# Mutations at the interface of a minibinder with FlgN

An arginine on a short loop between helices marked one side of the binding site on the flagellar biosynthesis protein FlgN from Spongiibacteraceae. Two aromatic residues lay close by, and the site continued along a helix lined with valine, isoleucine and leucine. A 94-residue, four-helix minibinder was varied against this surface. All structures and outcomes were computed rather than measured, so every effect on binding is a prediction.

Target sequence: MTKSLNNTLWTELEATFKHDIPATSKLLDLLQRERKALEERNYDEFQKIIGQKQQLLTILEFHANTRQQLLTAAGYTDEPSTLVAADQQAPLVAKAWRKLADEWRQCQELNEINERIAKRTRLVVGQILDLLRGSNSKNKLYTSKGDATAPSGGRAITSA

Starting binder sequence: SAELERRIIEDVIRRIEHLLATVPEQFTLAAFDRVLERTAEKLGVSVLEVLDVLYGVVEAAEKTEPGKAASAREYLERNHAYFEVVEAAEEAAQ

In silico complex, binder last:
């Protein structure tokens, strides 16, 4: 009975790995292409990548949470001990797990670099916007008509 | 002309505000390049002329907001260098 319940766990985990390994490989490719698009200032390529990247991240994070719930329900509390059990009971699952974990880590590292580049650009362009609004507000004050066509004076949505 | 410069500034403001409202977490150099290109196209000027107008705003702000002005100048200088290369490459391809 215990062996049958553990086989059910490994079967359920394997099902999520079958989807997530190729999805993670595609995400890594997208992140490498995103890095190149940022460096080459390729607006059209970057726009194509953003939606696909976001969809893959959402799905992969949802499946990671599902795997954690399955492991907790089966009484496993840490990855090292669970991988030891997988090596003994389902070695192909253990292999898939290590492959996914390694590729996921590479995705996280590259995504952090890409997001840092975008954040720096956003900060500087926000500063340019502030200066332009200051220049435009002087013109608006001299032509004051009480209309709402000028910037509302509210901050751009660039900062938290 | 002063009127053209005003229209350039207003159009750049509108385009940046729209872009930051739609993709605030994913703003890039390429998105800003597109803003400059669209403003230039709309008003019948070169991207370098749009950049020159933005330089003028930054220079006017140096006394009152020196930190923002310094960051903005450095960024615009990189954009100017970039568009000089792009224009030279387009001319060579003709």
């Amino acid at each position: 009975m215990t062996k049958s319940l553990n086989n059910t766990l490994w079967t359920e985990l394997e099902a999520t790995f079958k989807h997530d390994i190729p999805a993670t490989s595609k995400l890594l490719d997208l992140l490498q292409r995103e890095r190149k698009a940022l460096e080459e200032r390729n607006y059209d390529e970057f726009q194509k990548i953003i939606g696909q990247k976001q969809q893959l991240l959402t799905i992969l994070e949802f499946h990671a949470n599902t795997r954690q719930q399955l492991l907790t329900a089966a009484g496993y509390t840490d990855e090292p001990s669970t991988l030891v059990a997988a090596d003994q009971q389902a070695p192909l699952v253990a292999k898939a797990w290590r492959k996914l974990a390694d590729e996921w880590r590479q995705c996280q590292e590259l995504n952090e670099i890409n997001e840092r580049i975008a954040k720096r650009t956003r900060l500087v362009v926000g500063q340019i916007l502030d200066l332009l609004r200051g220049s435009n507000s002087k013109n608006k004050l001299y032509t004051s008509k009480g209309d709402a066509t000028a910037p509302s004076g509210g901050r751009a949505i660039t900062s938290a | 002309s002063a009127e053209l410069e005003r229209r350039i500034i207003e159009d750049v403001i509108r385009r940046i505000e729209h872009l930051l409202a739609t993709v605030p977490e994913q703003f890039t150099l390429a998105a800003f390049d597109r803003v400059l290109e669209r403003t230039a196209e709309k008003l019948g000027v070169s991207v370098l002329e749009v950049l020159d107008v933005l330089y003028g705003v930054v220079e006017a702000a140096e006394k009152t907001e020196p930190g923002k002005a310094a960051s903005a100048r450095e960024y615009l200088e990189r954009n100017h260098a970039y568009f000089e290369v792009v224009e030279a490459a387009e001319e060579a391809a003709q």

In the starting model, the target's loop arginine, R41, and its aromatic neighbours, Y43 and F46, were met chiefly by binder helix 2. Binder helices 1, 3 and 4 gathered around the target's long helix, between R120 and N136. Each variant was made from, and compared with, the best design so far, called the parent.

## The aromatic patch and the ends of the long helix

Introducing Q26E/Y82R gave no appreciable shift in predicted binding. In binder helix 2, E26 kept the glutamine's contact with target I50 and added F46. In helix 4, R82 lay against target R41 as the tyrosine had, but brought like charges together. The pose shifted, with binder L20 and V23 gaining backbone hydrogen bonds to target R122 while binder F27 and T28 lost contacts. These changes may have offset one another, and the parent was retained.

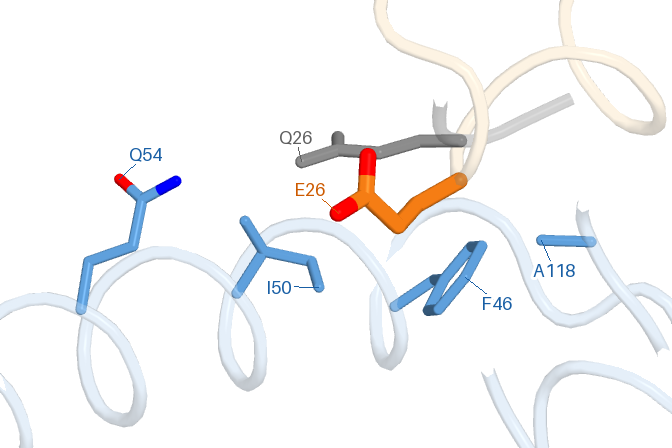
Q26E near target F46, I50, Q54 and A118, with the old side chain gray, the new one orange and target residues blue. Each close-up shows one of several predicted models, with close polar atoms joined by dashes; only those that persist from model to model count as bonds in the text.

E17W/P24M against the parent gave a large predicted advantage to the parent. E17, in binder helix 1, had rested on target L129 and formed a salt bridge with R133, while P24, in the following loop, had made a backbone hydrogen bond to target R122. The variant could not be placed reliably, so its contacts were unknown. Losing the charge pair or the proline's restraint on the loop could have been responsible.

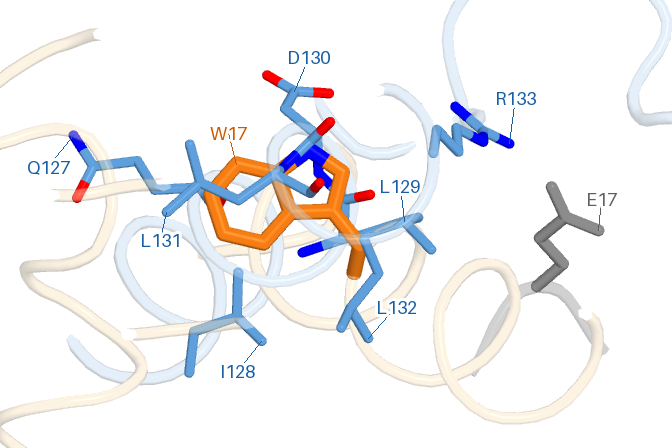
E17W, with the variant laid onto the parent's pose, beside target residues Q127 to R133.

Once S71A was made, the modelled interaction remained about as strong as the parent's. Serine and alanine at this helix 4 position both only grazed target V124 and Q127, suggesting that the hydroxyl contributed little. The mutation was not kept.

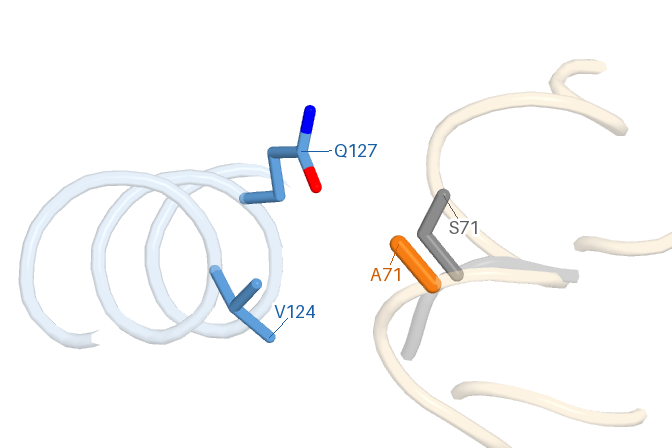
S71A beside target V124 and Q127.

When A21L was assessed, the binder was predicted to perform like the parent. Neither residue at this helix 1 position made a stable target contact, so the larger side chain apparently had nothing to bury itself against.

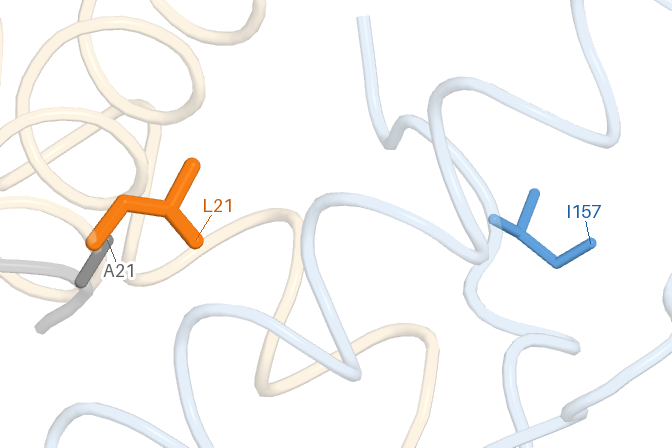
A21L shown with target I157.

Introducing E17D/Y82E brought a large decline in predicted binding. Binder D17 kept the salt bridge to target R133 but lost the glutamate's packing against L129 and R133. Binder E82 exchanged the tyrosine's packing on target R41 for a salt bridge, and binder L76 lost contact with target I128. Charge pairing seemed a poor substitute for nonpolar contact here, although neither mutation was tested alone.

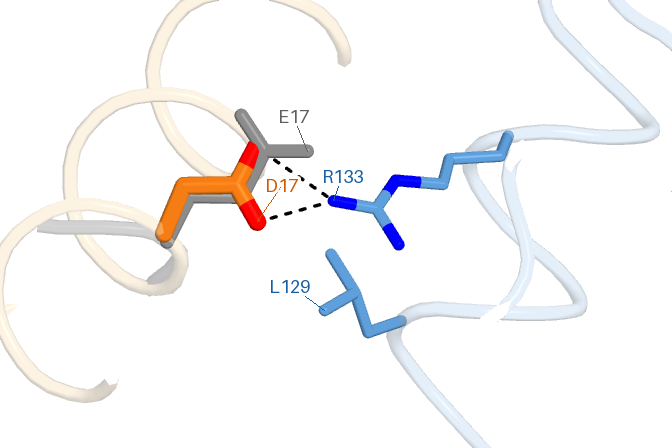
E17D near target L129 and R133, with the parent laid onto the variant's pose.

K68N against the parent was a tie in predicted binding. The lysine, in binder helix 4, had lain along target Q127 and L131 and paired with D130, whereas the asparagine made only a backbone hydrogen bond to Q127. The salt bridge thus appeared dispensable, as charge pairs open to water often are.

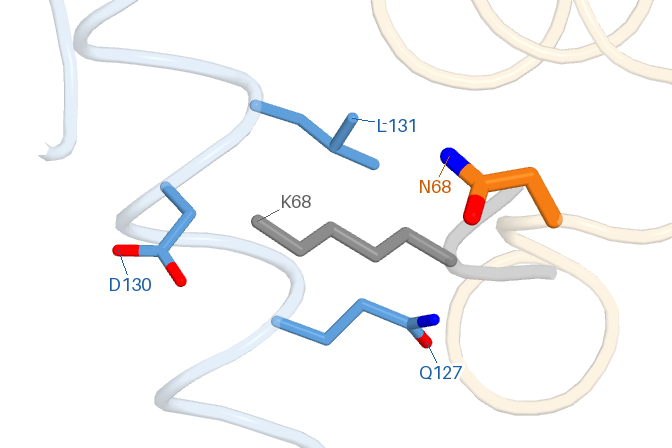
K68N beside target Q127, D130 and L131.

With R34K/Y82W in place, the predicted interaction was preserved. In binder helix 2, K34 still touched target Y43 but lacked the arginine's salt bridge to D44. W82 covered target R41 as the tyrosine had, consistent with either ring suiting an arginine's flat face. Binder N79 lost its hydrogen bond to R41, and the starting design remained the parent.

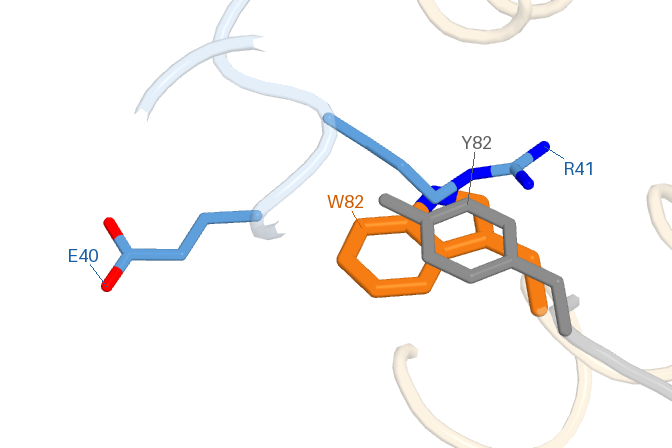
Y82W beside target E40 and R41.

## The middle of the long helix

Assessment of E65D predicted a binder on a par with the parent. Shortening this loop residue reduced its packing against target L131 to a marginal touch, which suggested that the original contact was worth little.

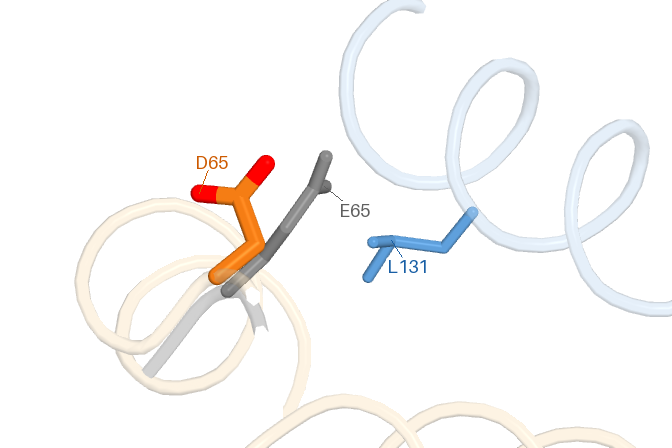
E65D beside target L131.

Introducing Y75Q left predicted binding essentially unchanged. The tyrosine in binder helix 4 had spanned target T121, V124, V125 and I128, while glutamine reached only V124 and I128. Binder K68 lost its salt bridge, but F32 gained contact with target I128, perhaps in compensation. The aromatic ring did not appear essential.

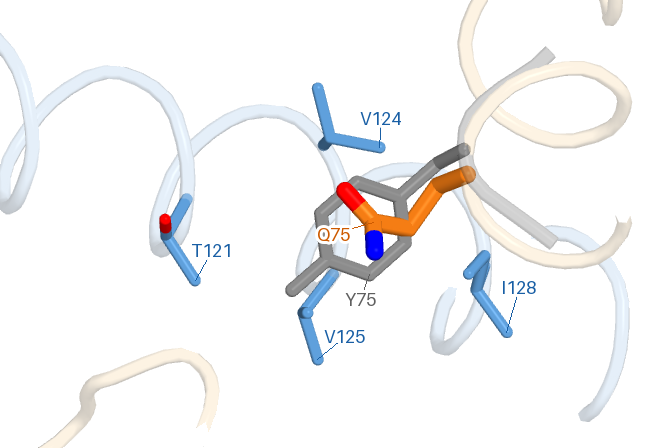
Y75Q over target T121, V124, V125 and I128.

V58I against the parent gave a large predicted advantage to the variant, which became the new parent. Valine in binder helix 3 had scarcely reached target L131, whereas isoleucine, one carbon larger, packed against it. Elsewhere, binder L20 and V23 gained backbone hydrogen bonds to target R122, while binder I16, Q26 and F27 lost contacts with target V125, I50 and R122, respectively. The same hydrogen bonds had appeared in Q26E/Y82R without benefit, so a closer hydrophobic fit near L131 seemed the likelier explanation.

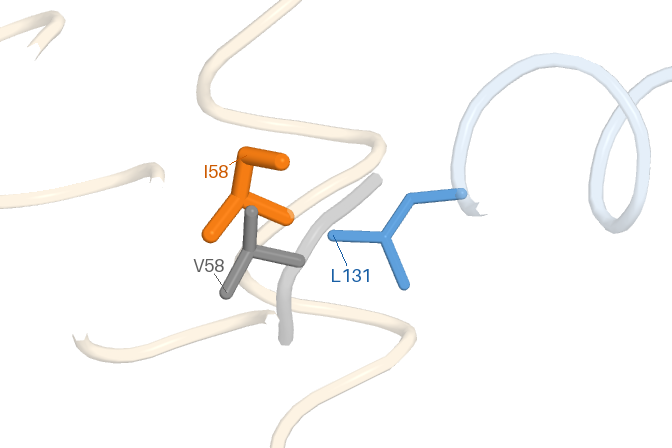
V58I beside target L131.

## Binder helices 2 and 4

Once F27H/E65Q was made on the V58I parent, the modelled interaction held at about the same strength. Binder F27, in helix 2, had by then come to rest on target F46 and I50, and the more polar histidine kept only F46. Binder Q65 touched target L131 as the glutamate had, suggesting that its charge mattered little. Neither mutation was carried forward.

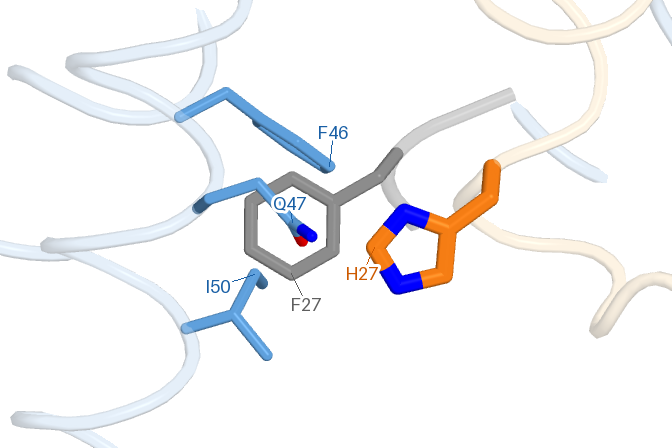
F27H near target F46, Q47 and I50.

When T28G/A72M was assessed, the binder was predicted to fall far short of the parent. T28, in helix 2, had nestled against target T121, R122 and V125 and hydrogen-bonded to R122, whereas glycine merely brushed T121. In helix 4, M72 added target L131 to the alanine's contact with I128. Binder E25 lost target A118, and binder D33 lost target Y43. Glycine may have removed an anchor and loosened its helix, or methionine may have crowded a close approach; the pair did not separate these possibilities.

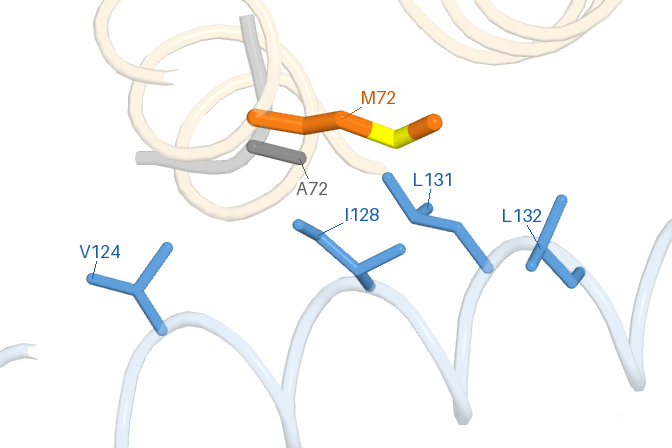
A72M near target V124, I128, L131 and L132.

Introducing A69G produced a steep drop in predicted binding. Both residues at this helix 4 position hardly touched target L131, so direct contacts did not explain the result. The pose shifted, and binder L20 and V23 lost their hydrogen bonds to target R122 as other contacts formed. Alanine favours helices far more than glycine does, and it may have helped hold the binder in shape.

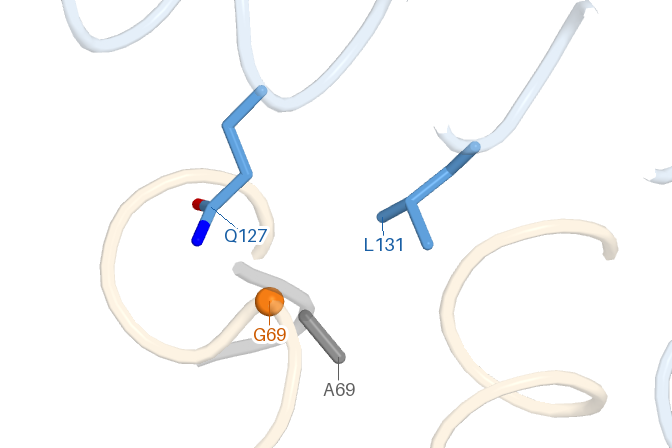
A69G near target Q127 and L131, with the parent laid onto the variant's pose.

Set against the parent, A30F/Y75M held the advantage in predicted binding, and both mutations were carried forward with V58I. In helix 2, A30 had touched only target Y43, whereas F30 reached L38, R41, N42, Y43 and F46. In helix 4, M75 retained target V124 and V125 but gave up T121 and I128. Binder F27 replaced D33 against target Y43, and binder S71 gained target V124. Fuller coverage of the aromatic patch was a plausible cause, but neither mutation was isolated.

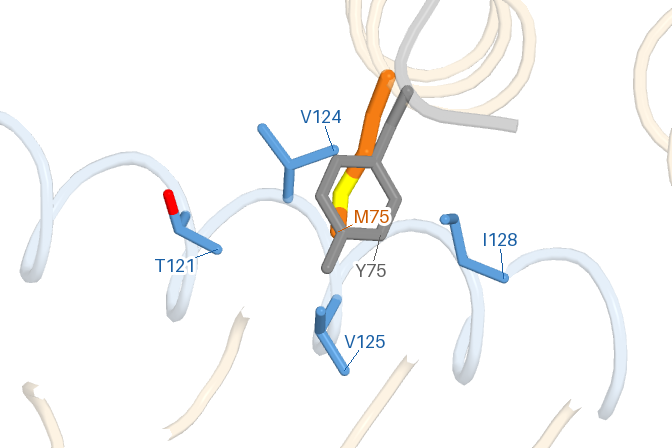
Y75M over target T121, V124, V125 and I128.

## The R41 loop and binder helix 1

Once F30H/T64E was made, the predicted interaction stayed level with that of the new parent. Binder H30 kept only target Y43 among the phenylalanine's partners, and binder D33 regained its hydrogen bond to that tyrosine. In helix 3, E64 formed a salt bridge with target K138 where threonine had made no lasting contact. These polar gains may have balanced the lost packing.

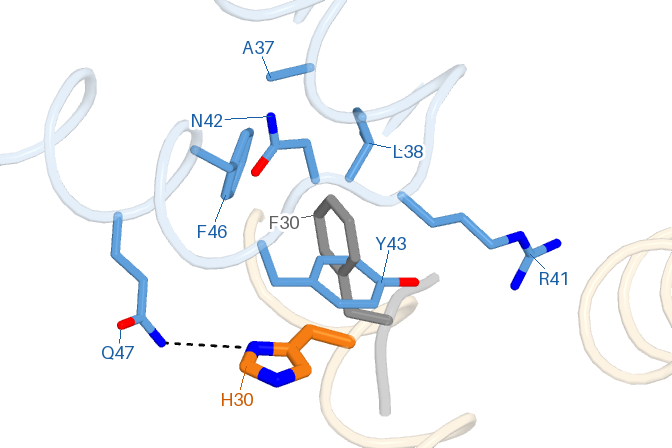
F30H near target L38, R41, N42, Y43 and F46.

On assessment, I9V was predicted to match the parent. Valine in binder helix 1 lay against target L132 just as isoleucine had, so the smaller branched side chain appeared sufficient.

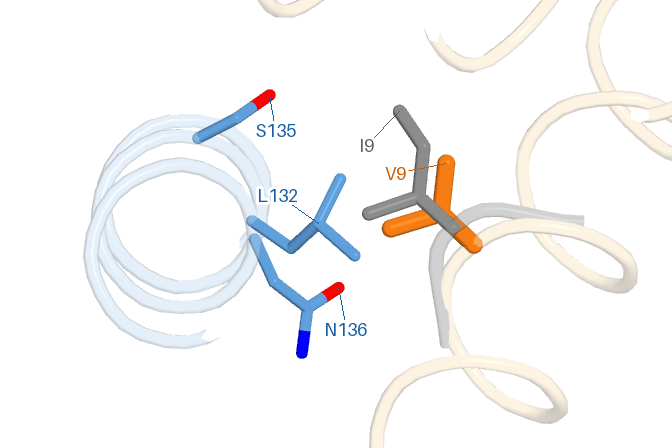
I9V near target L132, S135 and N136.

Introducing F30M caused no clear change in predicted binding. Methionine touched target Y43 and Q47 in place of the ring's broad footprint. Binder D33 again hydrogen-bonded to target Y43, and binder S71 to target R120, while Q26 and F27 of the binder lost contacts. Together with the histidine variant, this suggested that the patch could be covered in several ways and did not require phenylalanine.

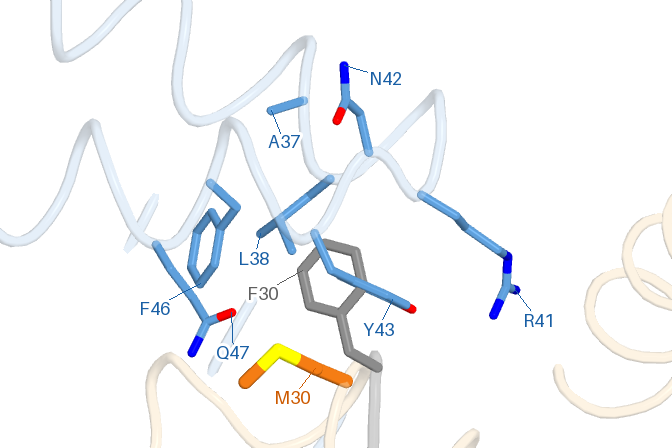
F30M near target L38, R41, Y43, F46 and Q47.

L20V/E65L against the parent came out even in predicted binding. In binder helix 1, V20 lost the leucine's packing and backbone hydrogen bond to target R122, but the backbone of binder P24 bonded to that arginine, possibly as a substitute. L65 did not maintain the glutamate's contact with target L131, and binder K68 disengaged from target Q127, D130 and L131. The parent was kept.

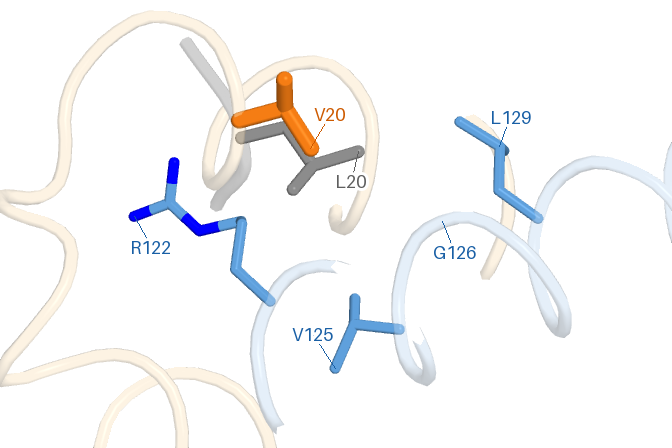
L20V near target R122, V125, G126 and L129.

## The interface as a whole

The best design was A30F/V58I/Y75M, which had a confidently modelled interface and was predicted to bind far better than the starting design.

Final binder sequence: SAELERRIIEDVIRRIEHLLATVPEQFTLFAFDRVLERTAEKLGVSVLEVLDVLYGVIEAAEKTEPGKAASAREMLERNHAYFEVVEAAEEAAQ

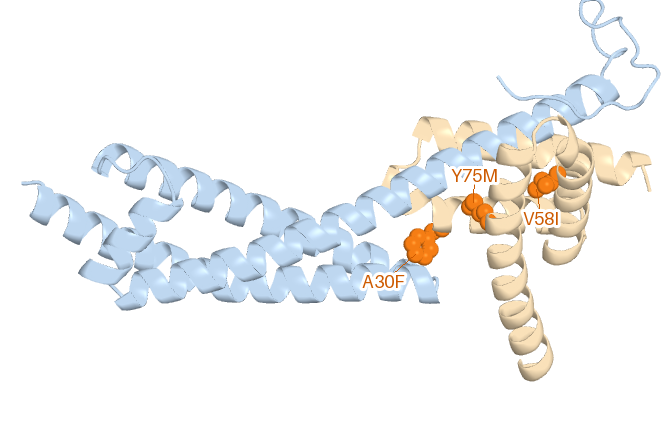
The final complex, with the target pale blue, the binder pale orange and the side chains changed by A30F/V58I/Y75M as orange spheres.

The predictions favoured closely fitted hydrophobic side chains along the target's long helix. Binder I9, V12, I13, I16, L54 and V57 together covered target L129, L131 and L132, while binder F32, A72, M75 and L76 covered V124, V125 and I128. Isoleucine at binder position 58 was the only single mutation to improve predicted binding, although its packing on L131 was not among the final model's contacts, so part of its effect may have been indirect.

Around target R41, Y43 and F46, the models placed binder F27, L29, F30 and Y82, with D33 supplying a salt bridge to R41. Phenylalanine at position 30 was favoured together with methionine at 75, though methionine at 30 served about equally, as did histidine alongside T64E. The predictions also supported keeping binder E17 against target R133 and binder T28 against target R122, each combining packing with a polar bond, although both were changed only in double mutants.

Binder positions 21, 65, 68 and 71 accepted the substitutions tried without predicted gain or loss. The models argued against glycine at position 69 and against the pairs T28G/A72M, E17W/P24M and E17D/Y82E. By inference, they favoured keeping glycine out of the interface helices and preserving nonpolar packing over exchanging it for a salt bridge.